Tuning a nanobody against a toluene tolerance protein

The starting design is a nanobody that sits across helices, strands and loops of its target, a toluene tolerance protein from Colwelliaceae, making most of its contacts through the CDR3 loop. All structures and binding effects described here are computed, not measured.

The target sequence: MRTAFFLLLSVFSLSLAAQPTLTPKEVISQTGDKLFSRIAASQTELQKFPELMRNIVEEELMPAVDYRYAAFKILGKHVRKASKEQRIKFVNSMKHYLVRTYATALNQYKDQKVSYGQSKLSNSGKLASVDALISENGKPDIHLTFQMRQNRETGQWKAYDMIVEGISLLSSKQSEFNTRINKYGLDQVTIELAALNK

The starting nanobody: DVQLVESGGGLVQPGGSLRLSCAASGDTIRNKIMGWYRQAPGKQRELVATIRPSGSTKYADSVKGRFTISRDNAKNTVYLQMNSLRPEDTAVYYCNANFVNPFLQRYDYWGQGTLVTVSS

The two are predicted to dock like this:
């Protein structure tokens, strides 16, 4: 009984020790590999039911995306003036917009290859970047940088921005929505965001 | 959308030089990867040179050291300086603007092309 109990504790302890937090590069590369493998395996179904790409994106990509943090950065100065309900609605609309938009983009890629660079940590160790390249025969490589942050409670790394050829998704959307929120109000912009690409 | 118009093509002797221009309108080239492609008769279009928004360049091996791509964002124009021209450089040369938005949606814009003939 004591020997069997110690073996069970050892197995449990080893299992806990064998689940390290993924590095920023491991988050990006493993997410990318699982995503593209599932897309490749699903080609027949995707031709019949293109909307299935949204399920694949939501299940494989979105867990690696810090869309709540990104949404709050996009709101910028408007976050303090927004109610809790307005923030929740905007975050949810942003998540669905990202799913729809990435699903559309991934449907347009066929023979591209993705390679991943080394991660670079901030001095605090709480921010990181991961470089990547998208390659296609006969076209220029596309240079990407993923901006990553670590969740303090879980230790998990998630991407909150993607920089494509030096242009930040986060900064571009912050500029666009700041102007529109000033002009039309947050509630109207949230409704428009929920309707985009649908 | 950006519209691209190439100019500067013509007939030139081997060893000669030409400078191609690509004037863009309707949108800026500042945020686009600009490039020159060429298509010889009966062949597939091939990449010749690219220049990124950063100014970083790439060249096909067959033109390295002879061709120079440059951009002038203020004039919304891209250039290809072609030196030491050879008969195998004979092709229609196309300007390309490649834009990838932060959602990875790619947009390609092409000019109509300008003919370069390298012949004795």
């Amino acid at each position: 009984m004591r020997t069997a109990f110690f073996l069970l504790l050892s197995v449990f302890s080893l299992s806990l020790a064998a689940q390290p937090t993924l590095t920023p590069k491991e988050v990006i590369s493993q997410t990318g590999d699982k995503l593209f493998s599932r897309i490749a395996a699903s080609q027949t179904e995707l031709q019949k039911f293109p909307e299935l790409m949204r399920n694949i994106v939501e299940e494989e990509l979105m867990p690696a995306v810090d869309y709540r943090y990104a949404a709050f950065k996009i709101l910028g100065k408007h976050v303090r003036k927004a109610s809790k309900e307005q923030r929740i609605k905007f975050v949810n609309s942003m998540k669905h917009y990202l799913v729809r938009t990435y699903a559309t983009a991934l449907n347009q890629y066929k023979d591209q290859k993705v390679s991943y660079g080394q991660s670079k940590l901030s001095n605090s160790g709480k921010l990181a970047s991961v470089d990547a390249l998208i390659s296609e025969n006969g076209k220029p490589d596309i240079h990407l940088t993923f901006q990553m942050r670590q969740n303090r409670e879980t230790g998990q790394w998630k991407a909150y921005d993607m920089i494509v050829e030096g242009i930040s998704l986060l900064s571009s959307k912050q500029s666009e929505f700041n102007t529109r929120i000033n002009k039309y109000g947050l509630d109207q912009v949230t409704i428009e965001l929920a309707a985009l690409n649908k | 959308d950006v519209q691209l118009v190439e100019s500067g093509g013509g007939l030139v002797q081997p060893g000669g030089s030409l400078r191609l221009s690509c004037a863009a309108s309707g949108d800026t080239i500042r945020n686009k990867i600009m490039g020159w492609y060429r298509q010889a008769p009966g062949k597939q279009r091939e990449l010749v040179a690219t220049i990124r928004p950063s100014g970083s360049t790439k060249y096909a091996d067959s033109v390295k050291g002879r061709f120079t791509i440059s951009r002038d964002n203020a004039k919304n124009t891209v250039y290809l300086q072609m030196n030491s021209l050879r008969p195998e450089d004979t092709a229609v040369y196309y300007c390309n603007a490649n834009f990838v938005n932060p959602f990875l949606q790619r947009y390609d814009y092409w000019g109509q092309g300008t003919l370069v003939t390298v012949s004795s």

Numbering runs sequentially along each chain, with no antibody scheme. In CDR3, F103 nestles among the target's helical residues Y97, L98, T101, Y102, L169 and K173, while the binder's V100 and L104 cover hydrophobic side chains on the strands. From CDR2, R52 reaches a polar patch around the target's H143 and E165. Each trial modifies the working design, meaning the best one so far.

Trial 1. What does R to I at position 52 do?

Prediction: Predicted affinity falls sharply. The arginine hydrogen-bonds to the target's H143 and D141 backbone and forms a salt bridge with E165. Isoleucine, short and nonpolar, can do none of this and makes no lasting contact, which probably explains the loss.

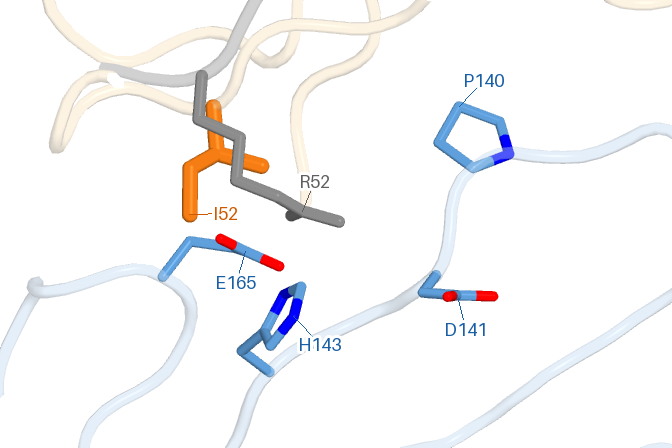
R to I at position 52, with the old side chain in gray, the new one in orange, and target residues P140, D141, H143 and E165 in blue. Dashes in these pictures mark polar contacts in a single prediction; the discussion ignores those that don't recur across predictions.

Trial 2. How about I to L at position 33 with D to L at position 108?

Prediction: Predicted binding is reduced. In CDR1, L33 still meets the target's P140 but no longer E165. In CDR3, removing the negative charge at 108 ends a salt bridge with target K139. Either loss could contribute.

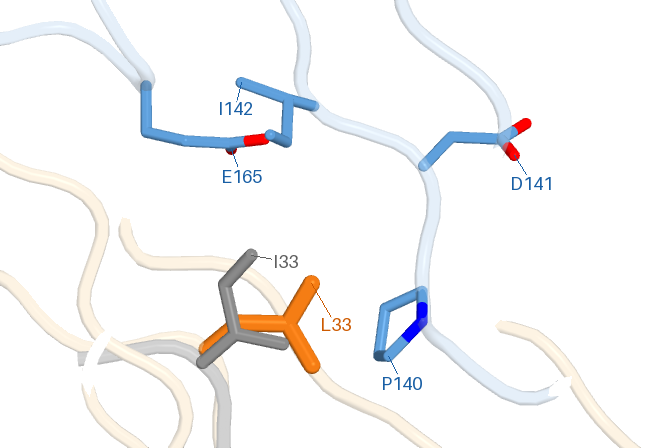
I to L at position 33, near target P140 and E165.

Trial 3. What follows from S to D at position 54, N to S at position 101 and R to Y at position 106?

Prediction: Predicted binding is improved, and all three substitutions enter the working design. The binder's R106 held a positive charge near the target's K139, whereas neutral tyrosine hydrogen-bonds to that lysine. Position 54 still has no stable contact, and 101 still only grazes target V164. Relief of charge repulsion is a plausible reason, though the trial does not separate the substitutions.

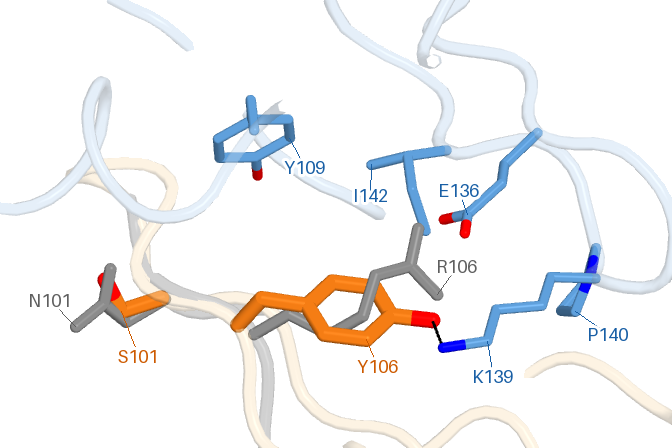
R to Y at position 106 and N to S at position 101, with target E136, K139 and I142.

Trial 4. What happens with V to Y at position 100?

Prediction: The variant comes out far behind in the prediction. Valine rests against the target's strand residues I142 and V164. Tyrosine keeps I142 and reaches Y109 and I134, but leaves V164. Elsewhere, binder R52 loses its hydrogen bond to target H143, and binder P102 parts from target S168, suggesting that the large ring shifts the nanobody in its seat.

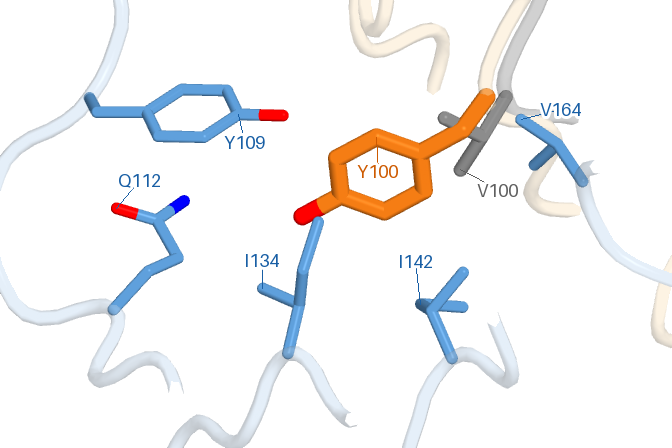
V to Y at position 100, among target Y109, I134, I142 and V164.

Trial 5. How do N to L at position 98, S to Y at position 101 and L to I at position 104 fare together?

Prediction: Predicted affinity falls steeply. On the target, P140 now meets the new leucine, and I167 and S172 meet the tyrosine, with a hydrogen bond to S172. The binder's I104 keeps the partners L104 had, although its P102 slips off target S168. These contacts do not explain so large a drop.

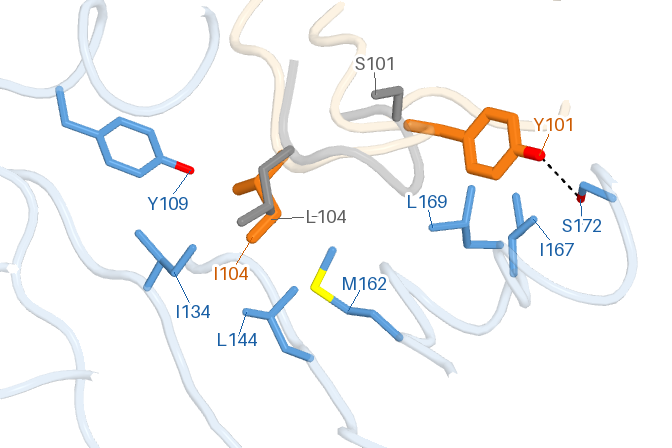
L to I at position 104 and S to Y at position 101, with target Y109, M162, I167 and S172.

Trial 6. What about R to H at position 52, V to W at position 100 and Y to Q at position 106?

Prediction: Predicted binding is greatly reduced. Histidine lies against target H143 and hydrogen-bonds to E165, but lacks arginine's salt bridge and its bonds to H143 and D141. Tryptophan keeps valine's partners with much more bulk, and glutamine gives up the bond to target K139. New contacts appear, including a salt bridge from binder K58 to target D141, while binder P102 and F103 lose some of theirs. No one substitution can be blamed.

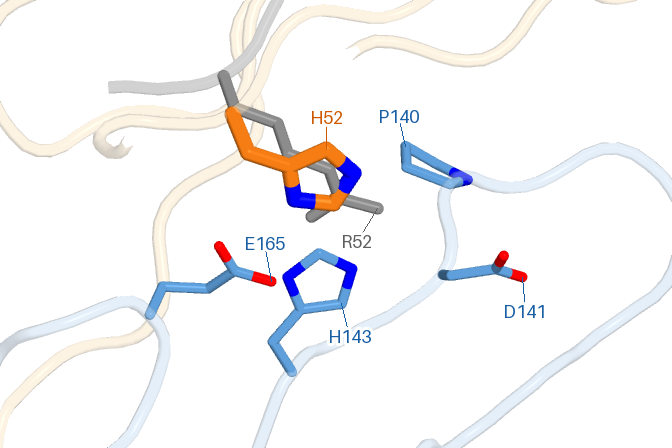
R to H at position 52, beside target D141, H143 and E165.

Trial 7. What is the effect of Q to P at position 105?

Prediction: Predicted affinity falls a long way. The glutamine only brushes the target's T101, A105 and Q108, yet the proline variant cannot be placed reliably on the target. Proline restricts the backbone and removes its amide hydrogen, so it may distort the loop that presents the binder's F103 and L104.

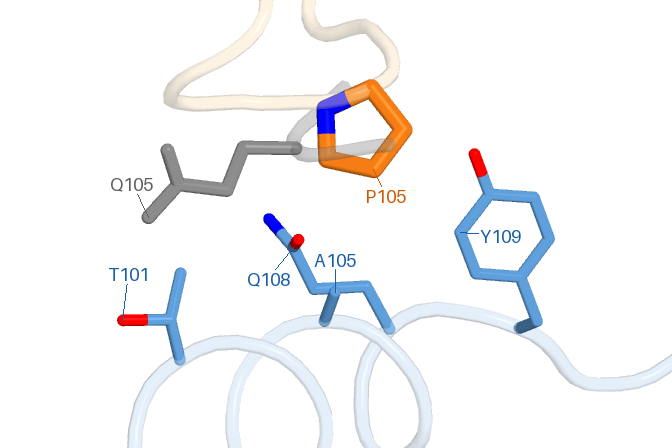
Q to P at position 105, overlaid on the working design's pose near target T101, A105 and Q108.

Trial 8. What comes of S to A at position 101, L to F at position 104 and D to N at position 108?

Prediction: This combination lands far behind in the prediction. It enlarges a leucine seated among the target's Y109, I134, L144 and M162, removes the charge paired with target K139, and trims a serine that hardly reaches the target. The resulting pose is too uncertain to show which matters.

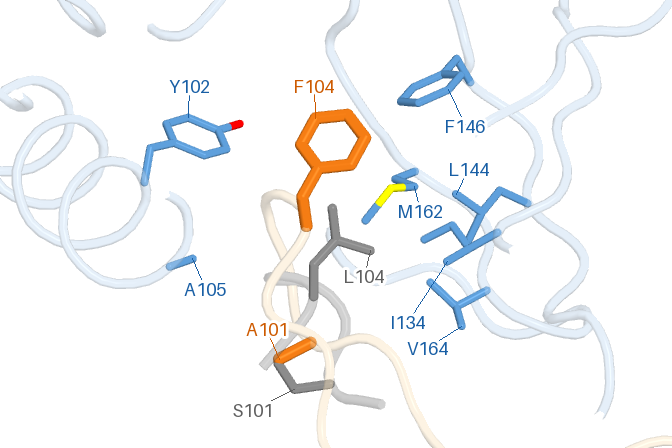
L to F at position 104 and S to A at position 101, with target I134, L144, M162 and V164.

Trial 9. How does the design respond to N to T at position 31 and Y to K at position 106?

Prediction: Predicted affinity rises, and both substitutions are carried forward. Threonine settles against target I167, which asparagine only skimmed, and binder F99 joins it there. Lysine trades the bond to target K139 for a salt bridge with E136, contact with Y109 and a backbone hydrogen bond to Q108. Either site may supply the gain, but a positive charge at 106 is evidently acceptable.

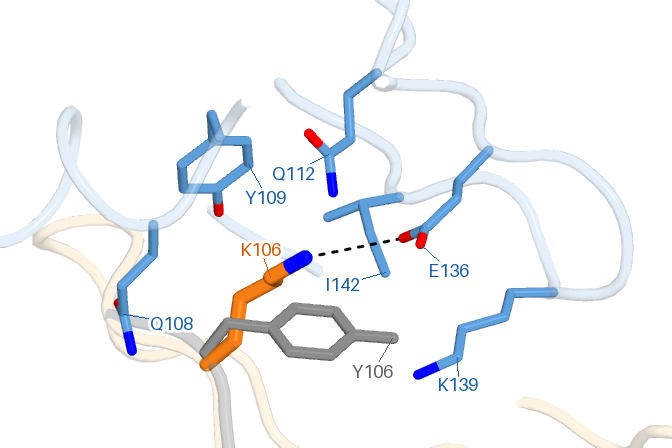
Y to K at position 106, with target Q108, Y109, E136 and K139.

Trial 10. What does N to L at position 98 do alone?

Prediction: It comes out ahead in the prediction and joins the working design. The residue merely swaps a glancing contact with target I142 for one with P140. Elsewhere, the binder's framework L47 gains target G138 and K139, and its L104 gains target V164, while its D108 loses the salt bridge to K139. The benefit may therefore come indirectly, from how the nanobody sits. It also hints that the other substitutions drove the drop in trial 5, although the background differed.

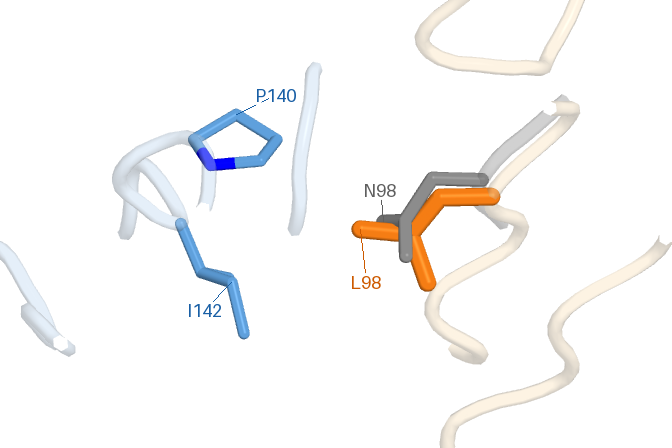
N to L at position 98, near target P140 and I142.

Trial 11. What about T to S at position 50 with L to V at position 104?

Prediction: Predicted binding is essentially unchanged, so the working design stays as it is. Serine touches target P140 as threonine did. The smaller valine loses target I134 and L144 but keeps M162, V164 and the backbone hydrogen bond to Y109. Binder Q105 loses its hydrogen bond to target Q108, while a new salt bridge from binder K58 to target D141 may offset the losses.

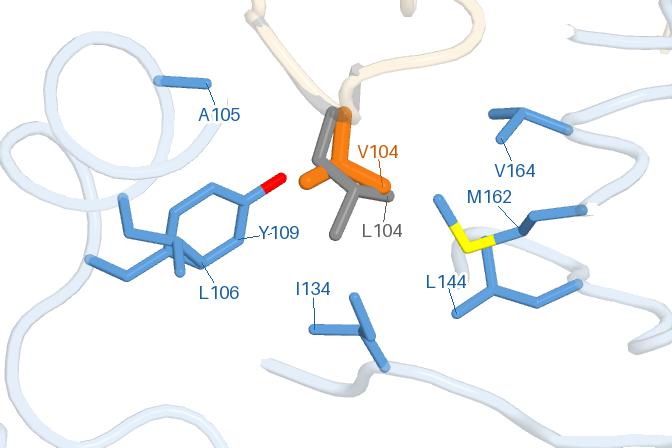
L to V at position 104, among target Y109, I134, L144, M162 and V164.

Trial 12. What results from F to S at position 99, L to F at position 104 and Q to N at position 105?

Prediction: Predicted binding is strongly reduced. Phenylalanine at 104 keeps leucine's partners and adds target Y102 and A105. However, serine at 99 lets go of target I167, as does binder T31, and the shorter asparagine no longer reaches target A105 or Q108. Binder K106 also loses its backbone bond to Q108. These losses may outweigh the added packing, or the larger ring may help cause them.

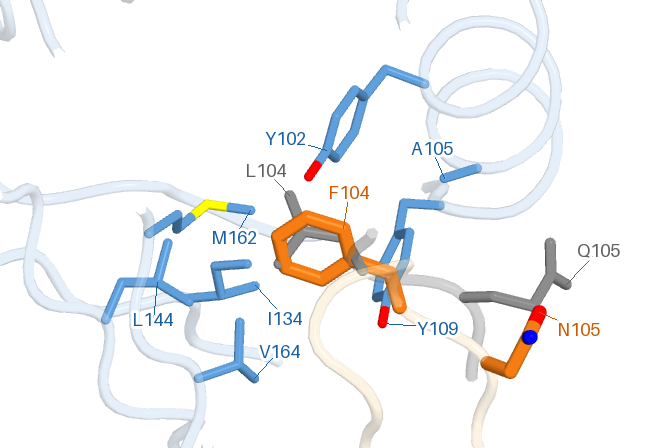
L to F at position 104 and Q to N at position 105, with target Y102, A105, Y109 and M162.

Trial 13. How do I to H at position 33 and R to S at position 52 fare?

Prediction: The pair comes out behind in the prediction. Serine loses arginine's polar network and scarcely reaches target H143. Histidine keeps isoleucine's partners and adds a hydrogen bond to target E165, while binder K58 engages target D141 and the K139 backbone. This partial replacement may be why the drop is milder than in trial 1.

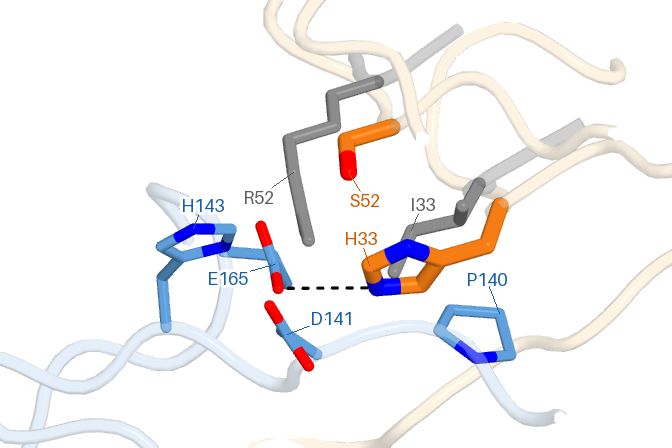
I to H at position 33 and R to S at position 52, beside target P140, D141, H143 and E165.

Trial 14. What happens with I to G at position 33, R to Y at position 52 and V to F at position 100?

Prediction: Predicted affinity falls heavily. No dependable pose emerges, so any explanation is tentative. Glycine removes the side chain that lay on target P140 and E165, tyrosine cannot replace the salt bridge to E165, and phenylalanine again puts a ring where compact valine sat.

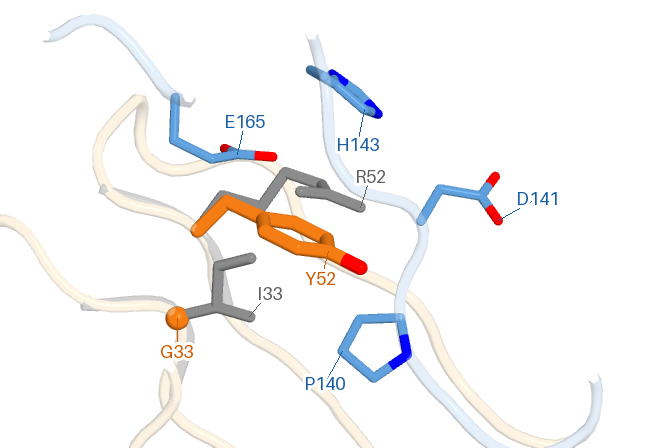
R to Y at position 52 and I to G at position 33, overlaid on the working design's pose near target P140, H143 and E165.

Trial 15. What about I to K at position 33, P to V at position 102 and K to N at position 106?

Prediction: The variant finishes far behind in the prediction. In the working design, I33 meets target P140 and E165, P102 lies along target I167, S168 and L169, and K106 rests on target Q108, Y109 and I142. Changing all three leaves the pose unresolved. Losing proline's rigidity might loosen CDR3, but the cause cannot be assigned.

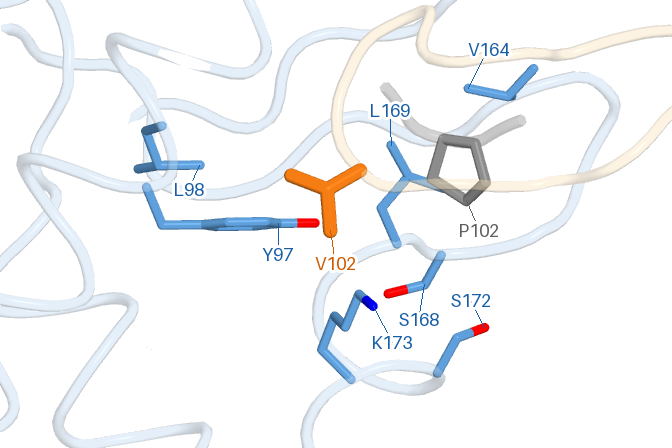
P to V at position 102, near target V164, S168, L169 and S172.

Trial 16. What do T to I at position 31 and P to I at position 102 do?

Prediction: Predicted binding is reduced. Isoleucine at 31 loses target I167, and isoleucine at 102 keeps I167 and L169 but loses S168. Binder F99 also leaves I167, and binder I33 leaves target E165. Together, the larger side chains seem to fit this target loop less closely.

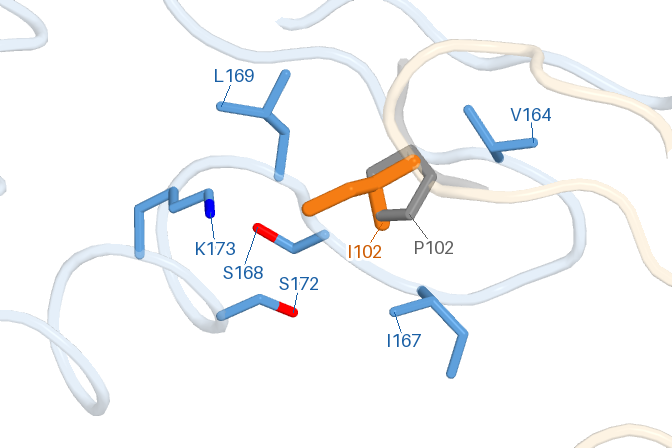
P to I at position 102, with target I167, S168 and L169.

The best design overall is the working design from trial 10, which comes out far ahead of the start in the prediction and has a confidently modelled interface. It carries N to T at position 31, S to D at position 54, N to L at position 98, N to S at position 101 and R to K at position 106.

Its sequence: DVQLVESGGGLVQPGGSLRLSCAASGDTIRTKIMGWYRQAPGKQRELVATIRPDGSTKYADSVKGRFTISRDNAKNTVYLQMNSLRPEDTAVYYCNALFVSPFLQKYDYWGQGTLVTVSS

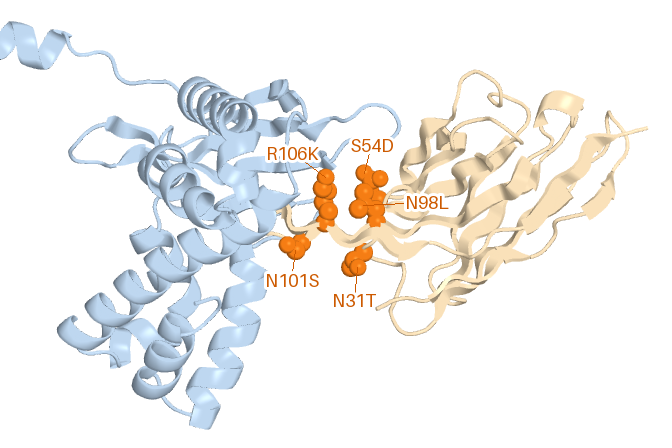
The final complex, with the target in pale blue, the binder in pale orange and the side chains that differ from the start as orange spheres.

So what does this target want from a binder? The predictions favor a hydrophobic CDR3 with well-matched side chain sizes: aromatic F103 against the helices, compact V100 on the strands, P102 along target residues 167 to 169, and an aliphatic residue at 104 whose backbone bonds to target Y109. Leucine serves there, and valine is tolerated in one combination. They also favor the long, positive R52 for the target's D141, H143 and E165.

Around that core, the favored binder has T31 and F99 on target I167, I33 on target P140 and E165, Q105 and K106 hydrogen-bonding to target Q108, and leucine at 98. The clearest things to avoid, each tested alone, are stripping the polar contacts from 52, a bulky ring at 100 and proline at 105. Phenylalanine at 104 and replacements for I33 or P102 also look unfavorable, though they appear only alongside other substitutions.